Single changes in a minibinder against a Prevotellaceae pyrophosphokinase

The surface this 73-residue minibinder covers is a patch of loops and helical segments, where phenylalanine rings lie among polar and charged side chains. It belongs to the target, 2-amino-4-hydroxy-6-hydroxymethyldihydropteridine pyrophosphokinase from Prevotellaceae. All structures and effects on binding described here are computed, not measured.

Target sequence: MHKIILSVGTNFNCEQNAKLVKEKLTEEINEIRFSENLLTEPIGEIKSNGKFLNFLVYGSTEKGVEQLVSILKQIETQCGNTKFLRDEGKIAMDIDLLKYDNQRFHESDWTRDYIVKLMKHFDK

Starting binder sequence: MKELERLLEELIESGKLNEEEKEIAVGLIYVAIADEDPELASDIMQRMAEKFKDIIKKNPALSAFVELVLKAR

Backbone model:
């Protein structure tokens, strides 16, 4: 079993997608825990679409990194994530692997305000 | 909108759609059922239908489905 941390973000159909993605992740991740939901300010190219809904996911998996990432991409698509919507500035679902055991991913994201705030919850 | 979701499932299982056509149909349904401003959702769906109009019109099953989805909004 490998310990993992995911970040989840959405700015389109947020409440329904947050519910749906939690259901789908629960099917794939053992001992799953969710942080609180947080509304954050849009960053960069998404500024005209209102706020993001973000949360973190803790849990464990028997899967390797490549297999896990592939499953996360499938879940994004199942939640409506398409190139067309992204080109329209709509992120229906964005799931990033931040940590797999002691290995960190997306290092630049670890210093973003919403990641720091939500990580405090999991550390305590 | 549940009937459209069932029709989509039946359409996908029928084998009448290739992968690109499935993405269009699924994408339209996700926008149609989204809890968003109805005017925004309608505008996005119309732009999707226009962007992929050549693909849609070549497949009668997809064309019929797209027409039903756009009419429901």
């Amino acid at each position: 079993m490998h310990k993992i941390i995911l970040s989840v973000g959405t700015n389109f159909n947020c409440e329904q997608n947050a519910k749906l993605v939690k259901e789908k992740l629960t099917e794939e991740i053992n001992e799953i825990r969710f942080s609180e939901n947080l509304l954050t300010e849009p960053i960069g190219e998404i500024k005209s679409n209102g706020k993001f809904l973000n949360f973190l996911v803790y849990g464990s998996t028997e899967k390797g990194v490549e297999q896990l990432v592939s499953i996360l991409k499938q879940i994004e698509t199942q939640c409506g994530n398409t190139k067309f919507l992204r080109d329209e500035g709509k992120i229906a679902m964005d799931i990033d692997l931040l940590k797999y055991d002691n290995q960190r991913f997306h290092e630049s994201d670890w210093t973003r305000d919403y990641i720091v705030k939500l990580m405090k919850h999991f550390d305590k | 909108m549940k009937e459209l979701e069932r029709l989509l499932e039946e359409l996908i299982e029928s084998g009448k759609l290739n992968e690109e056509e499935k993405e269009i149909a699924v994408g339209l349904i996700y926008v149609a059922i989204a809890d968003e401003d109805p005017e925004l959702a309608s505008d996005i769906m119309q732009r999707m239908a226009e962007k992929f109009k050549d693909i849609i019109k070549k497949n009668p099953a997809l064309s019929a489905f797209v027409e039903l989805v756009l009419k429901a909004r």

In the starting model, Tyr30 in the binder's second helix rests against target Cys79 and Gly80, while binder Ala34, Asp35 and Glu36 meet the target loop carrying Phe12 and Asn13. From the binder's third helix, Ile44 touches target Phe12, Arg47 pairs with target Glu88, and Met48, Lys51 and Phe52 gather around target Phe84. Each mutant is made from, and compared with, the incumbent, meaning the best design so far.

1. The predicted effect of Y30I on binding is strongly detrimental. In the incumbent, this second-helix tyrosine lies against target Cys79 and Gly80; with isoleucine, the binder cannot be placed with confidence. Glycine leaves the backbone accessible to a flat ring, and a shorter, branched side chain probably cannot cover the same area. Tyr30 stays.

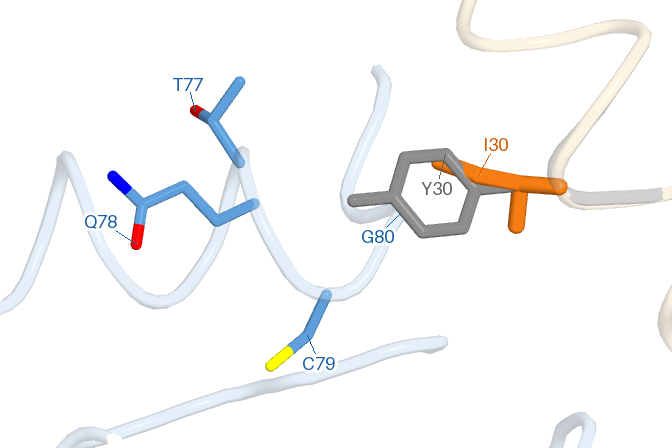
Y30I laid onto the earlier design's pose, with the old side chain gray, the new one orange, and target Thr77, Gln78, Cys79 and Gly80 blue. Throughout, dashed lines are the polar contacts of just the one model drawn; some don't hold up in repeat predictions, and the text doesn't count them.

2. D35K is a predicted loss for binding. Binder Asp35, in the loop after the second helix, hydrogen-bonds through its backbone to target Asn13 and sits near the like charge of target Glu15. Lysine would remove that repulsion, yet the mutant has no well-defined bound arrangement, which suggests that charge alone does not govern this position. The change is dropped.

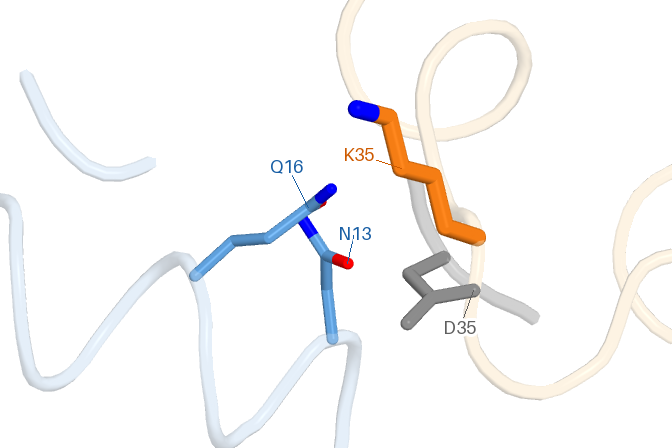
D35K beside target Asn13 and Gln16.

3. Relative to the incumbent, G27E strengthens the modelled association with the target. Gly27, in the binder's second helix, has no consistent partner, whereas glutamate hydrogen-bonds to target Thr82 and lies against both Thr82 and Phe84. Binder Arg47 also gains packing against target Glu88. The likely benefit is a side chain that spans an empty gap and brings a polar tip to a polar partner. This mutant becomes the incumbent.

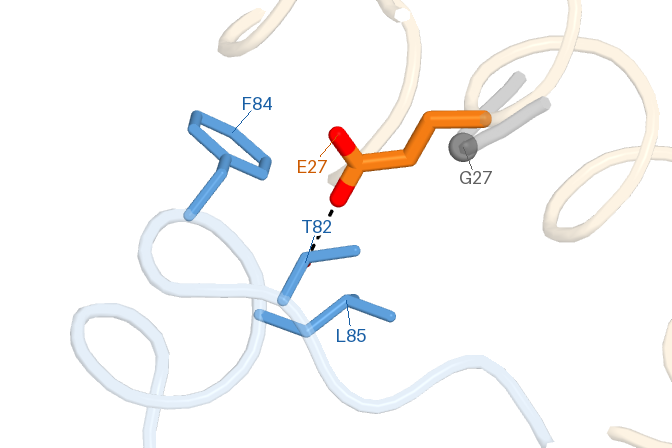
G27E with target Thr82, Phe84 and Leu85.

4. Relative to the incumbent, D35Y is predicted to favor complex formation by a wide margin. Where aspartate offers a backbone hydrogen bond and an awkward charge, tyrosine nestles among target Phe12, Asn13, Gly80 and Leu85 and hydrogen-bonds to the Gly80 backbone. The binder shifts on the target. Its Glu27 gives up the hydrogen bond to Thr82 and the packing against Phe84, instead touching target Lys83 and bonding to the backbones of Lys83 and Phe84, while its Tyr30 loses contact with target Phe12. The ring plausibly helps by bridging two separate stretches of the target chain. D35Y is carried forward.

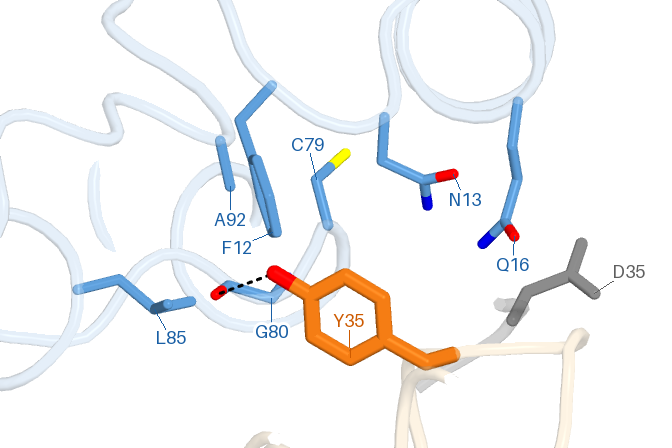
D35Y, with the old binder laid onto the new pose, among target residues including Phe12, Asn13, Gly80 and Leu85.

5. Put simply, Y35F is expected to leave the binder sticking about as tightly as before. Phenylalanine keeps the packing against target Phe12, Asn13, Gly80 and Leu85 but has no hydroxyl for the Gly80 backbone. That points to the ring as the main source of the tyrosine's advantage. The incumbent keeps Tyr35.

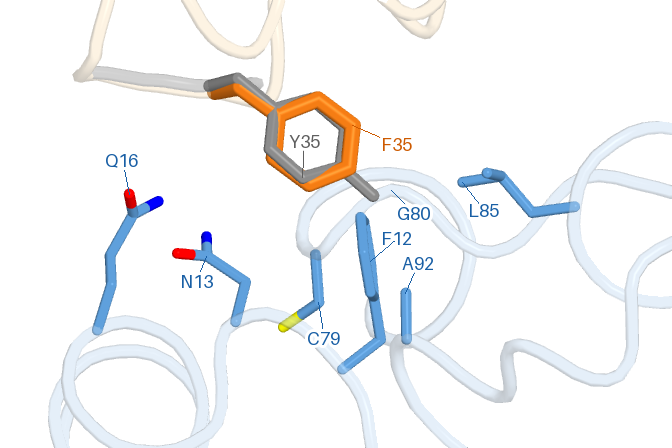
Y35F among target residues including Phe12, Asn13, Gly80 and Leu85.

6. For I29L, the computed verdict is stabilizing for binding. Neither residue at this second-helix position makes a lasting contact with the target, but contacts move elsewhere. Binder Tyr30, Ala34 and Met48 gain packing against target Gln78, Cys79 and Thr82, respectively. Binder Glu27 loses its packing against Lys83 and its bond to the Phe84 backbone, and binder Tyr35 parts from Leu85. Leucine may alter how the helix sits, though these mixed exchanges do not clearly explain the gain. I29L joins the incumbent.

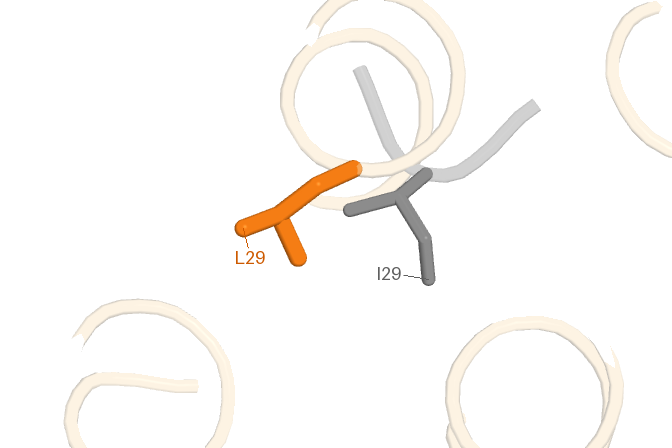
I29L, with no target residue near enough to be drawn.

7. The predicted effect of E36L on binding is roughly neutral. In the incumbent, this loop glutamate leans on target Gln16 and hydrogen-bonds to it through the binder's backbone. Leucine does both, and binder Leu40 picks up a contact with target Phe12 to no evident benefit. A main-chain bond needs no particular side chain, which may explain the tolerance. Glu36 stays.

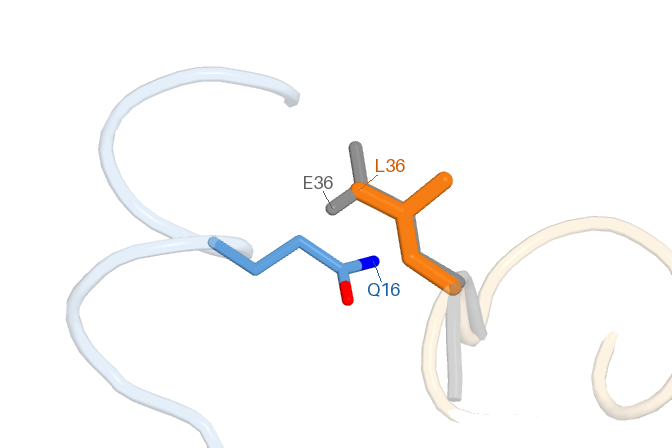
E36L next to target Gln16.

8. M48N is a large predicted loss for binding. Met48, on the binder's third helix, lies across target Thr82 and Phe84, and with asparagine no reliable complex emerges. Methionine's flexible, nonpolar chain suits an aromatic neighbor, whereas a short amide probably lacks both the reach and the hydrophobic surface. Met48 is retained.

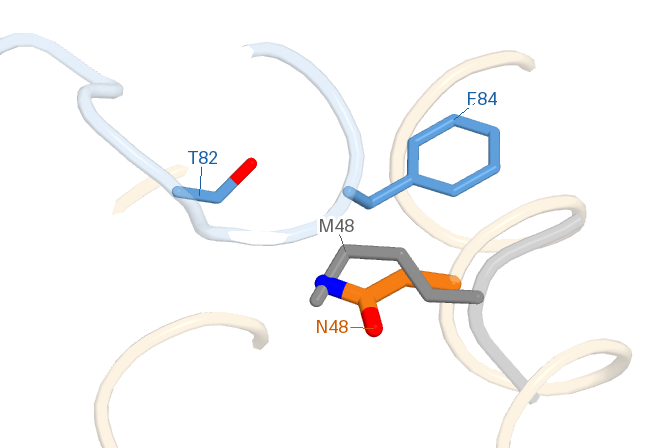
M48N with target Thr82 and Phe84.

9. Relative to the incumbent, E36D does not appreciably alter the modelled association. The shorter acid preserves both the backbone hydrogen bond and the packing with target Gln16. Since glutamate, leucine and aspartate all perform alike, the path of the binder's loop seems to matter more here than its side chain. The incumbent is unchanged.

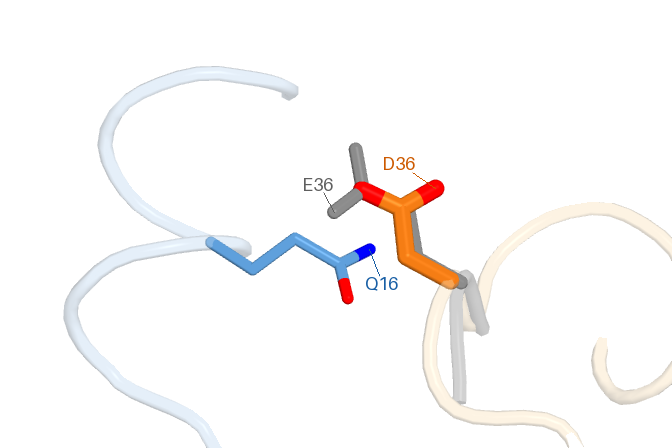
E36D next to target Gln16.

10. Relative to the incumbent, E23K seems to leave predicted complex formation unaffected. Either side chain at this second-helix position only grazes target Lys83, presumably too lightly for the charge reversal to count. Elsewhere, the incumbent's salt bridge between binder Lys51 and target Asp87 disappears without apparent cost. Glu23 stays.

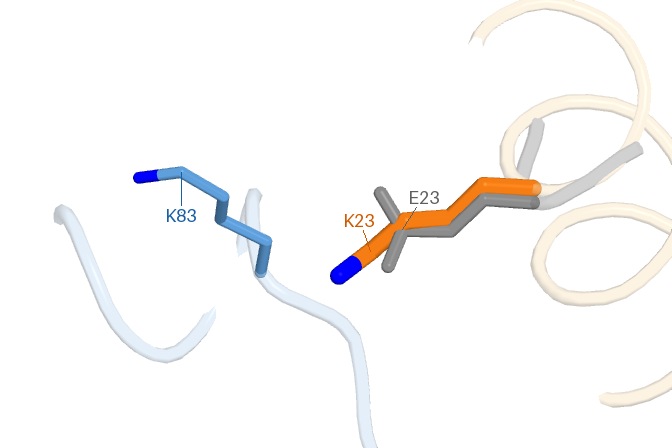
E23K near target Lys83.

11. Put simply, K71R is predicted to make the binder hold on much as before. The position is in the binder's fourth helix, where neither lysine nor arginine steadily engages the target, and the charge is conserved. The change is not adopted.

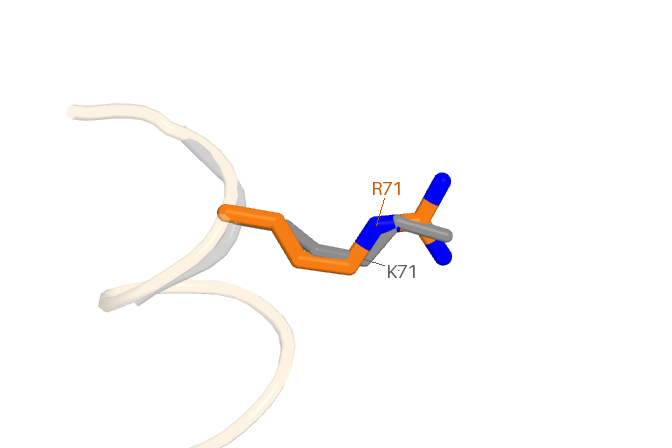
K71R, with no target residue close enough to appear.

12. For I44F, the computed verdict is strongly destabilizing for binding. Ile44, in the binder's third helix, fits against target Phe12 and Leu85, while the phenylalanine mutant finds no convincing placement. Both side chains are hydrophobic, so size and shape are the likely problem: a rigid ring may crowd a space that isoleucine already fills. Ile44 is kept.

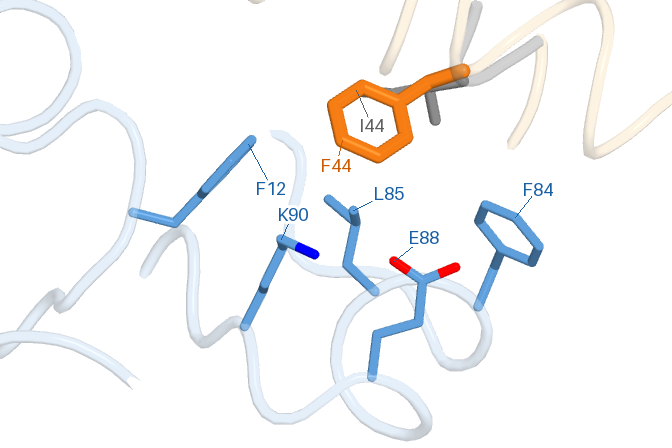
I44F with target Phe12, Phe84, Leu85, Glu88 and Lys90.

13. The predicted effect of K51F on binding is about neutral. This third-helix lysine runs along target Phe84 and forms a salt bridge with target Asp87; phenylalanine keeps only the packing. The ring could be compensating, but E23K also sheds that bridge without penalty, so the ion pair probably contributes little. Lys51 remains.

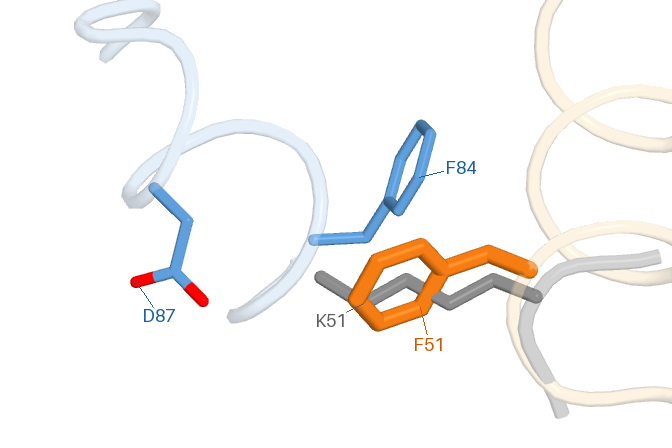
K51F with target Phe84 and Asp87.

14. Y35L is a heavy loss for predicted binding. The incumbent's loop tyrosine contacts target Phe12, Asn13 and Gly80 and bonds to the Gly80 backbone, but with leucine the binder's position becomes uncertain. Given that phenylalanine serves here, the site appears to call for a flat aromatic ring, with hydrophobicity alone insufficient. Tyr35 stays.

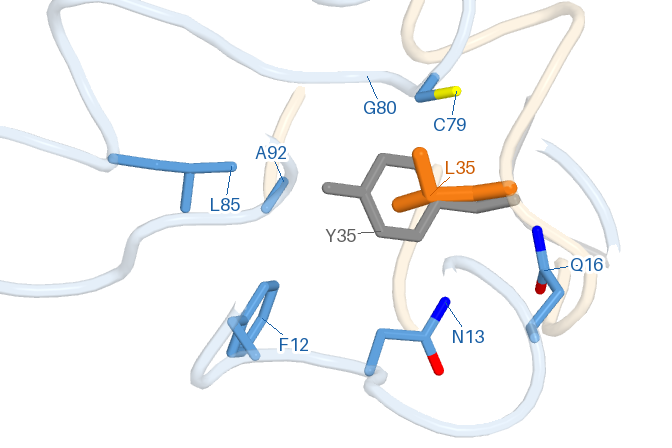
Y35L laid onto the earlier design's pose, near target residues including Phe12, Asn13 and Gly80.

15. Relative to the incumbent, E27L greatly weakens the modelled association. Binder Glu27 rests on target Thr82 and hydrogen-bonds to the backbone of target Lys83, whereas the leucine mutant yields no trustworthy complex. Leucine has bulk but its side chain cannot accept a hydrogen bond. Together with glycine's poorer showing, this suggests that the position needs both reach and a polar tip. Glu27 is retained.

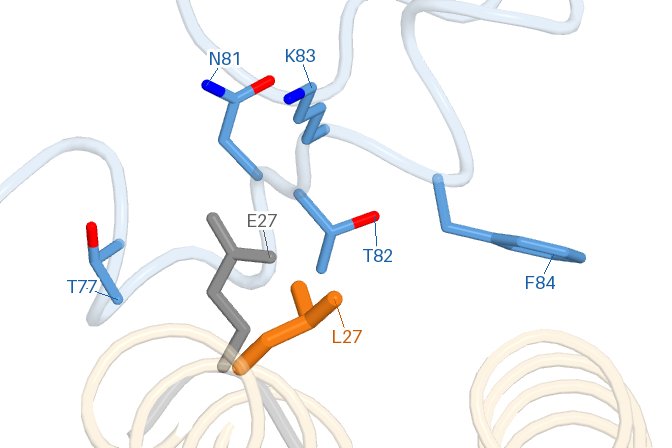
E27L laid onto the earlier design's pose, with target Thr77, Asn81, Thr82, Lys83 and Phe84.

16. Relative to the incumbent, Y35G is predicted to disfavor complex formation severely. Glycine removes the ring that covers target Phe12, Asn13 and Gly80, and no dependable binding mode remains. A looser binder loop may add to the damage, but the missing ring is the simpler reading, since leucine also fares badly. The change is discarded.

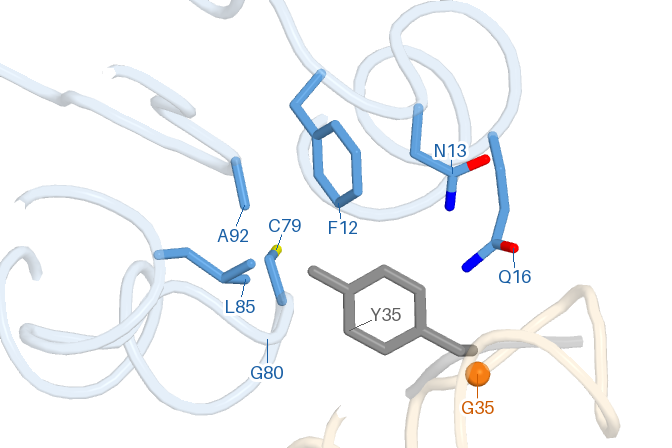
Y35G laid onto the earlier design's pose, near target residues including Phe12, Asn13 and Gly80.

17. Put simply, K58R leaves the binder's expected grip about the same. Although it belongs to the third helix, this position makes no persistent target contact as either lysine or arginine, so the swap has little to disturb. The incumbent stands.

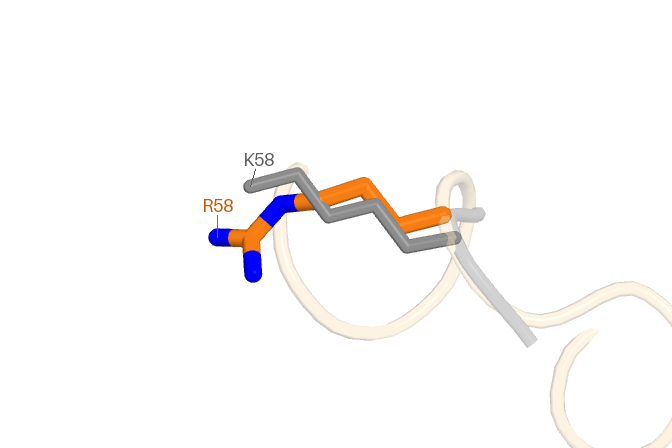
K58R, with no target residue within drawing range.

18. For R47L, the computed verdict is strongly destabilizing for binding. Arg47, on the binder's third helix, lies against target Phe84 and forms a salt bridge with target Glu88, despite the nearby positive charge of target Lys90. Leucine keeps the Phe84 contact but cannot pair with Glu88, and the bridge from binder Lys51 to target Asp87 also goes. Because other mutants lose the latter harmlessly, the Glu88 pairing is the likelier cause. Arg47 stays.

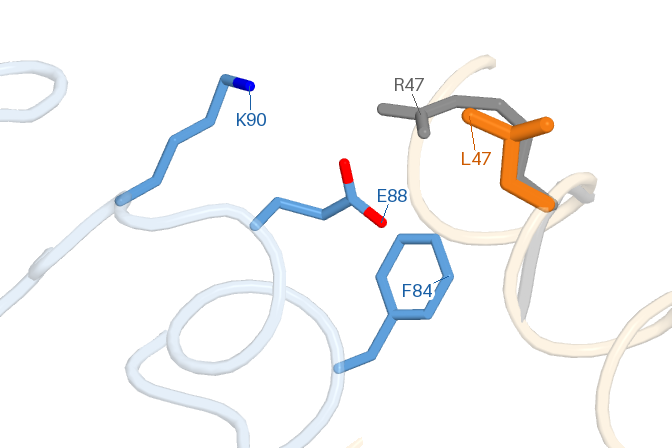
R47L with target Phe84, Glu88 and Lys90.

The best design overall is G27E/I29L/D35Y, which has a confidently modelled interface and is predicted to bind far better than the start.

Final binder sequence: MKELERLLEELIESGKLNEEEKEIAVELLYVAIAYEDPELASDIMQRMAEKFKDIIKKNPALSAFVELVLKAR

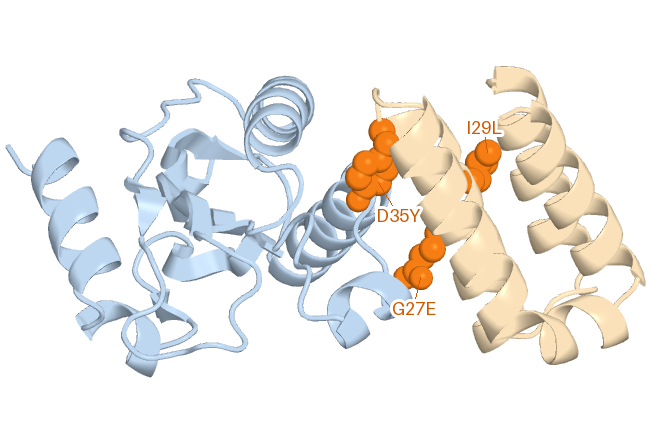
The whole final complex, with the target pale blue, the binder pale orange, and the side chains changed by G27E/I29L/D35Y as orange spheres.

Against this target, the predictions favor a binder that covers both the Phe12 loop and the stretch from Thr77 to Glu88. Binder position 35 links them and does best with an aromatic ring, either tyrosine or phenylalanine; aspartate, lysine, leucine and glycine all do worse. On the second helix, the models prefer glutamate at 27, reaching the target backbone at Lys83, and tyrosine over isoleucine at 30, which in the final complex lies against target Thr77 and Gln78. Leucine is favored at 29, apparently through an indirect effect.

On the binder's third helix, the predictions favor isoleucine at 44 against target Phe12 and Leu85, methionine at 48 against target Thr82 and Phe84, and arginine at 47 for target Glu88. They disfavor a bulky ring at 44, a short amide at 48, and leucine in place of the charged side chain at 27 or 47. Binder positions 23, 36, 51, 58 and 71 tolerate the changes tried, with no predicted gain from any of them.